Designing a minibinder against NAD(P)H-quinone oxidoreductase subunit N

The surface covered by the binder ran from a short strand across loops rich in proline, valine and methionine to the neighbouring helices. It belonged to NAD(P)H-quinone oxidoreductase subunit N from the chromatophore of Paulinella chromatophora.

Here was the target sequence: MPLLLTGQEFRRDLERDGALALFVPLEGGAETRLMRRLRAVGYKAYLTSAKGLGDPEAYLLKLHEQHVPHLGRRMSTEGKPEGKSVGHVPKVMPMLGPLLEGKSPILLWLLEGQVLSSSELSAISNLPKREPRLKIVVEMGGARALRWESLGKLVESR

And here was the starting binder, 64 residues long: SYEEKLRKIIKKLDPFQQEMMLDMLKYGKKEGYSDEQVFVSLFLFAMRNVGENRKEEFYEIYNQ

All structures and binding effects were computed, and would need experiments to confirm them. Each round was compared with the reference, meaning the best design up to that point.

1. With p.Met24Asn, predicted engagement with the target faded sharply. In the binder's second helix, Met24 had rested against target Met93 and Pro98, whereas the variant could not be placed reliably. A short polar amide was presumably a poor partner for that greasy patch. The starting design remained the reference.

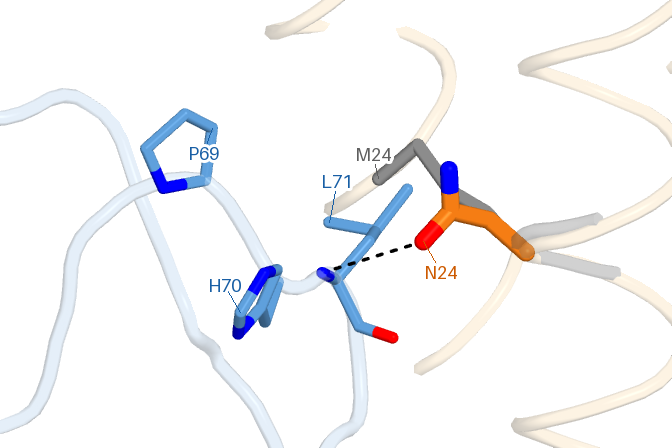
The p.Met24Asn site, with the old binder overlaid on the new pose, the old side chain gray, the new one orange, and target Pro69, His70 and Leu71 blue. Here and below, any dashes link polar atoms that lie close in one sampled model; only those that persist from model to model count as bonds in the text.

2. For p.Tyr27Val, the model returned slightly impaired binding. The binder's tyrosine had stretched across target Met93, Gly97, Pro98 and Glu101, while valine reached only Pro98. The salt bridge from binder Lys30 to target Glu101 also disappeared. Valine seemed too small to cover this surface, and it was dropped.

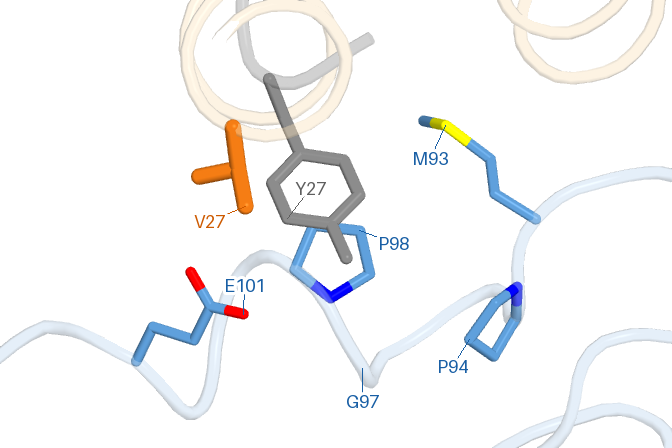
The p.Tyr27Val edit beside target Met93, Gly97, Pro98 and Glu101.

3. Together, p.Met20Gln/p.Tyr27Trp/p.Phe45Gln were predicted to make the design bind slightly better. Binder Gln20 kept methionine's contact with target Tyr46 and added a hydrogen bond to the Leu47 backbone. Binder Trp27 extended the ring's coverage to target Pro94 and hydrogen-bonded to Glu101. In the binder's third helix, Gln45 touched target Met95 as phenylalanine had, but also hydrogen-bonded to target Tyr46, Thr48 and Tyr59. Any of these edits might have supplied the gain, and all entered the reference.

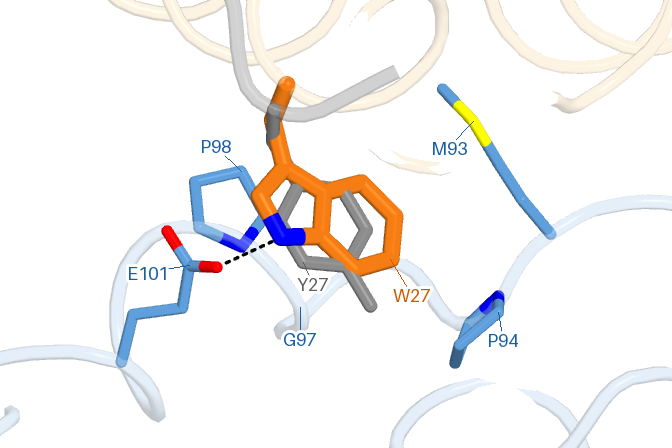
The p.Tyr27Trp edit with target Met93, Pro94, Pro98 and Glu101.

4. The computed binding verdict on p.Met24Leu was a clear improvement. In the reference, binder Met24 lay against target Tyr46, Met95 and Pro98; leucine met Met93, Met95 and Pro98. Unlike asparagine, it preserved the hydrophobic character, and its less flexible, branched shape may have fitted more snugly than methionine. Leu24 was carried forward.

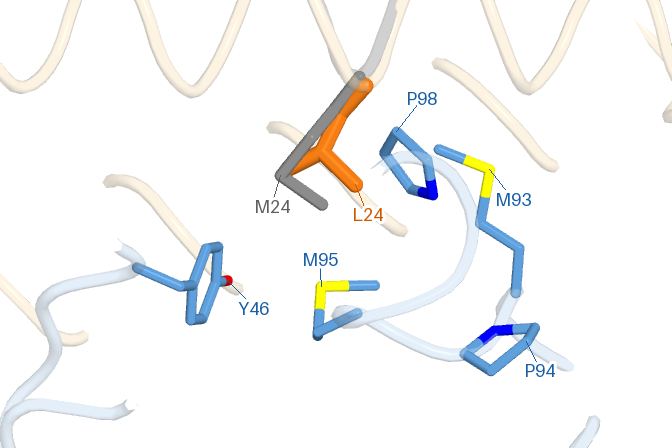
The p.Met24Leu edit among target Tyr46, Met93, Met95 and Pro98.

5. Variant p.Ser41Leu/p.Gln45Ile/p.Tyr59Val behaved in the model as a severely compromised binder. Leucine at binder position 41 gave up serine's hydrogen bond to the target Met93 backbone. Binder Ile45 still touched target Met95 but could not bond to the nearby hydroxyl groups, and binder residue 59 traded target Leu71 for His70. Losing hydrogen bonds was a plausible cause, although no edit was tested alone. The reference stood.

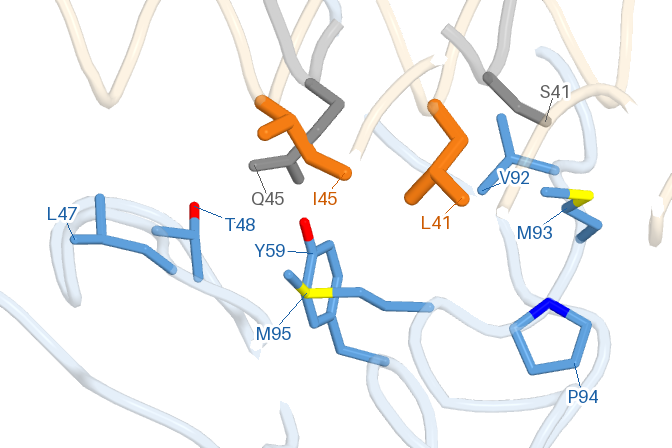
The p.Ser41Leu/p.Gln45Ile edits with target Thr48, Tyr59, Met93 and Met95.

6. The p.Val40Leu variant's predicted engagement remained about steady. Binder Val40 had touched target Val89 and Pro90, and leucine touched Val68 and Pro90. Contacts appeared elsewhere, but binder Gln37 lost its hydrogen bond to the target Lys91 backbone. Gains and losses may have cancelled, and valine stayed.

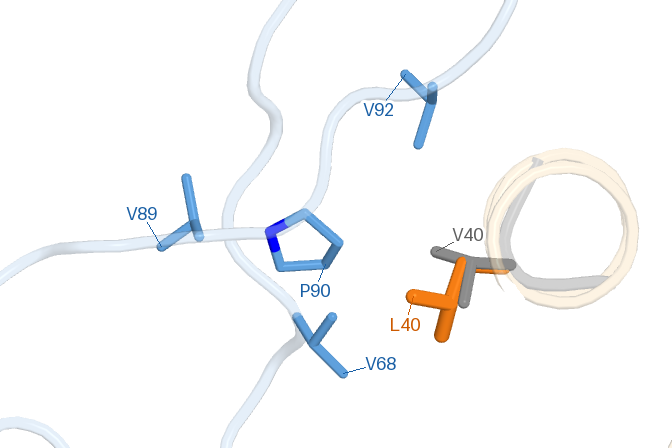
The p.Val40Leu edit near target Val68, Val89 and Pro90.

7. Model output for p.Leu42Ile suggested that binding was probably impaired. Binder Leu42 had only grazed target Met93, and isoleucine made no lasting contact. Branching close to the backbone suits helices less well and might have disturbed the neighbours, but the direct contacts explained little. The edit was left behind.

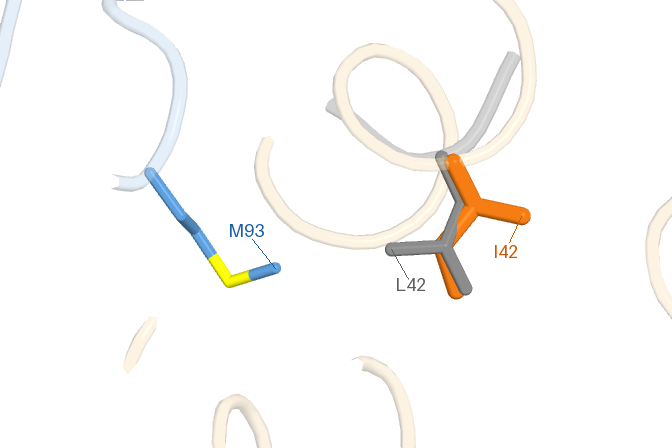
The p.Leu42Ile edit and target Met93.

8. The combination p.Trp27Tyr/p.Val40Leu/p.Gln45Thr was expected to make the design bind far worse. The smaller ring at binder position 27 lost target Pro94, while Leu40 again reached target Val68. Binder Thr45 merely brushed the target, without glutamine's hydrogen bonds, perhaps because it was too short. Since p.Val40Leu alone had been neutral, suspicion fell on the other edits, separately or together. None was kept.

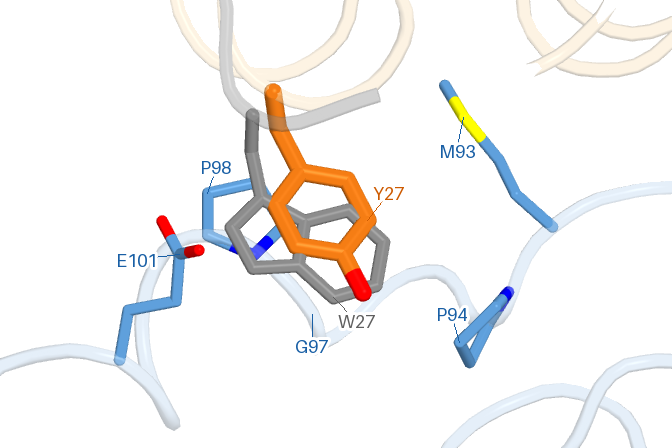
The p.Trp27Tyr edit against target Met93, Pro94, Pro98 and Glu101.

9. For p.Arg48Lys, the verdict was roughly steady predicted binding. Binder Arg48 had hydrogen-bonded to the backbone of target Lys51 and Gly52 and leaned on Ser49, Leu53 and Tyr59. Lysine retained just the Lys51 bond and the Tyr59 contact, suggesting that arginine's wider network was dispensable. The reference was unchanged.

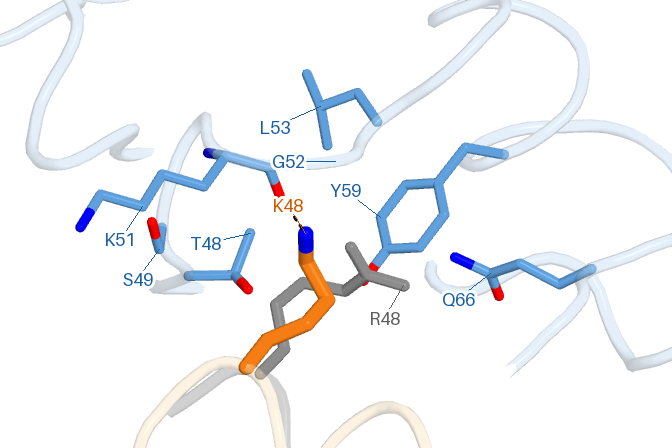
The p.Arg48Lys edit with target Lys51, Gly52 and Tyr59.

10. Variant p.Gly28Ala came out of the calculation as probably a weaker binder. The binder's glycine had scarcely reached target Met93, and alanine now pressed against it. However, binder Phe16 lost target Ala45, and binder Glu36 and Gln37 lost target Pro90. Even a methyl group may have nudged the helices out of place, and glycine was retained.

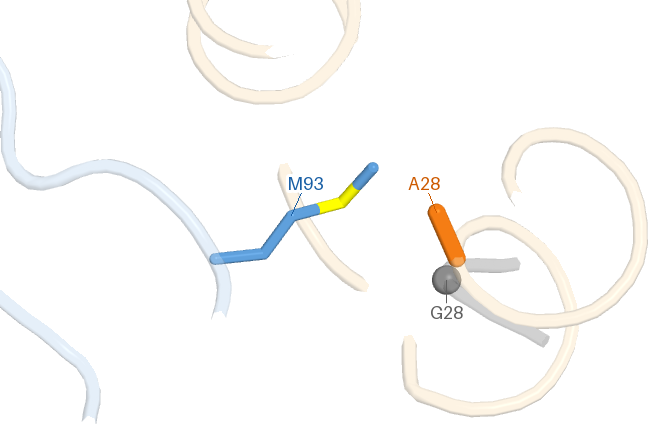
The p.Gly28Ala edit next to target Met93.

11. With p.Arg48Tyr, modelled engagement intensified slightly. The binder's new tyrosine lay against target Lys51 and Gly52 instead of hydrogen-bonding to their backbone, and binder Gln17 gained a bond to the target Leu47 backbone. A flat ring on this loop apparently served a little better than either flexible, positive side chain. Tyr48 joined the reference.

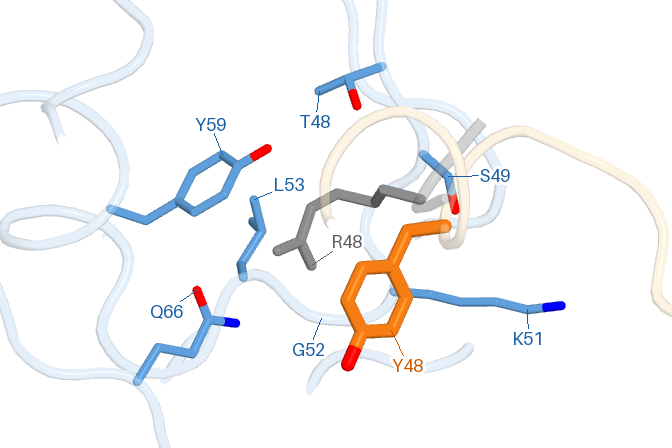
The p.Arg48Tyr edit beside target Lys51, Gly52 and Tyr59.

12. The model reported slightly improved binding for p.Leu13Met. At this position in a binder loop, neither residue made a persistent contact with the target, so the contacts did not explain the gain. Met13 was carried forward.

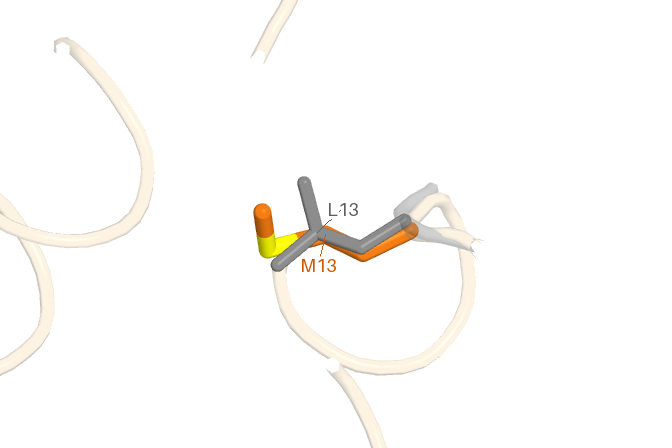
The p.Leu13Met edit, with no target residue near enough to draw.

13. The edit p.Trp27Ile was predicted to make the design bind much worse. Binder Trp27 had spanned target Met93, Pro94, Gly97, Pro98 and Glu101. Isoleucine touched only Pro98, the hydrogen bond to Glu101 vanished, and the binder shifted on the target. As with valine, hydrophobicity alone seemed no substitute for a broad ring. Tryptophan stayed.

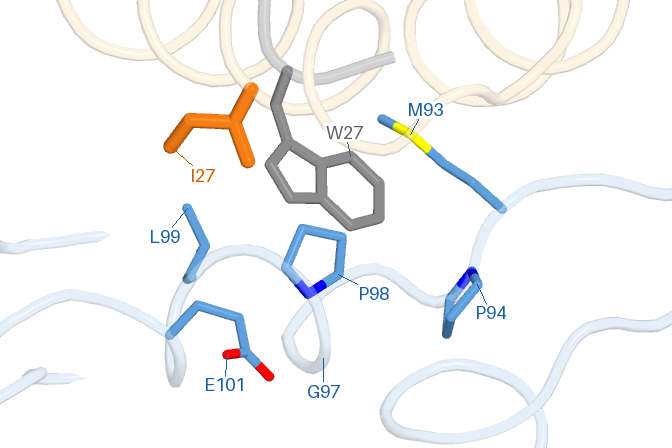
The p.Trp27Ile edit with target Met93, Pro94, Pro98 and Glu101.

14. The computed verdict on p.Lys30Asn/p.Ser41Phe/p.Leu42Trp was greatly worsened binding. Binder Lys30 had formed a salt bridge with target Glu101, while binder Ser41 and Leu42 sat against target Met93, the serine bonding to its backbone. No dependable arrangement emerged for the variant. Crowding by the rings or loss of the polar pairings could have been responsible, and the whole set was discarded.

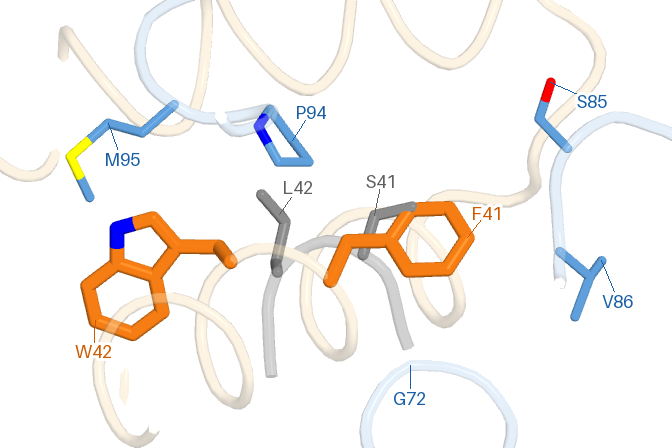
The p.Ser41Phe/p.Leu42Trp edits, with the old binder overlaid on the new pose, near target Gly72, Ser85, Val86, Pro94 and Met95.

15. Variant p.Gln17Tyr behaved as a slightly poorer binder in the prediction. Binder Gln17, in the second helix, had hydrogen-bonded to the backbone of target Leu47, whereas tyrosine simply rested on that residue. An amide perhaps suited the strand's backbone better, and glutamine was kept.

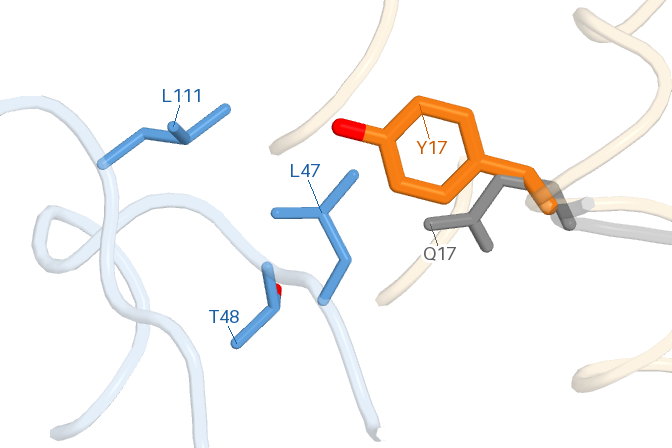
The p.Gln17Tyr edit near target Leu47, Thr48 and Leu111.

The best design was therefore the reference from round 12, carrying p.Leu13Met/p.Met20Gln/p.Met24Leu/p.Tyr27Trp/p.Phe45Gln/p.Arg48Tyr. It was predicted to bind far better than the start, with moderate confidence in the modelled interface.

Its sequence was: SYEEKLRKIIKKMDPFQQEQMLDLLKWGKKEGYSDEQVFVSLFLQAMYNVGENRKEEFYEIYNQ

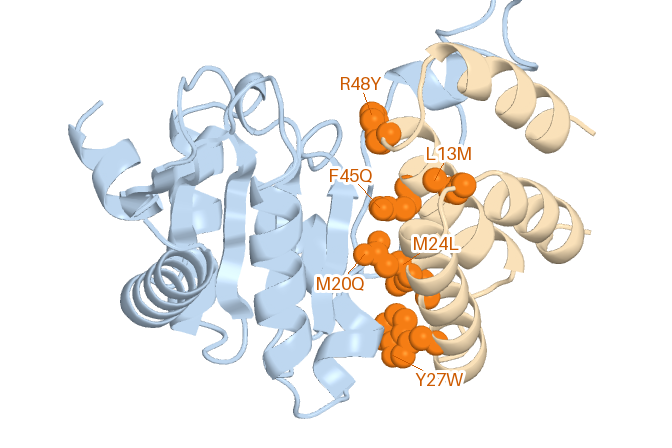
The whole final complex, with the target pale blue, the binder pale orange, and side chains that differ from the start as orange spheres.

So what did this target want from a binder? Over the patch around target Met93 and Pro98, the predictions favored hydrophobic leucine at binder position 24 and a broad aromatic ring at 27, where tryptophan also bonded to target Glu101. Beside the target's Lys51 and Gly52, they mildly preferred tyrosine at binder position 48.

The favored designs also met polar groups with polar side chains: binder Gln17 and Gln20 at the target Leu47 backbone, binder Ser41 at the target Met93 backbone, and binder Gln45 among target Tyr46, Thr48 and Tyr59. The evidence for positions 20, 41 and 45 came only from combined edits.

On the binder, the predictions argued against a short polar residue at 24, small branched residues at 27, and combinations that put bulk at 41 or removed the amide at 45. More tentatively, they favored leaving Gly28 and Leu42 alone.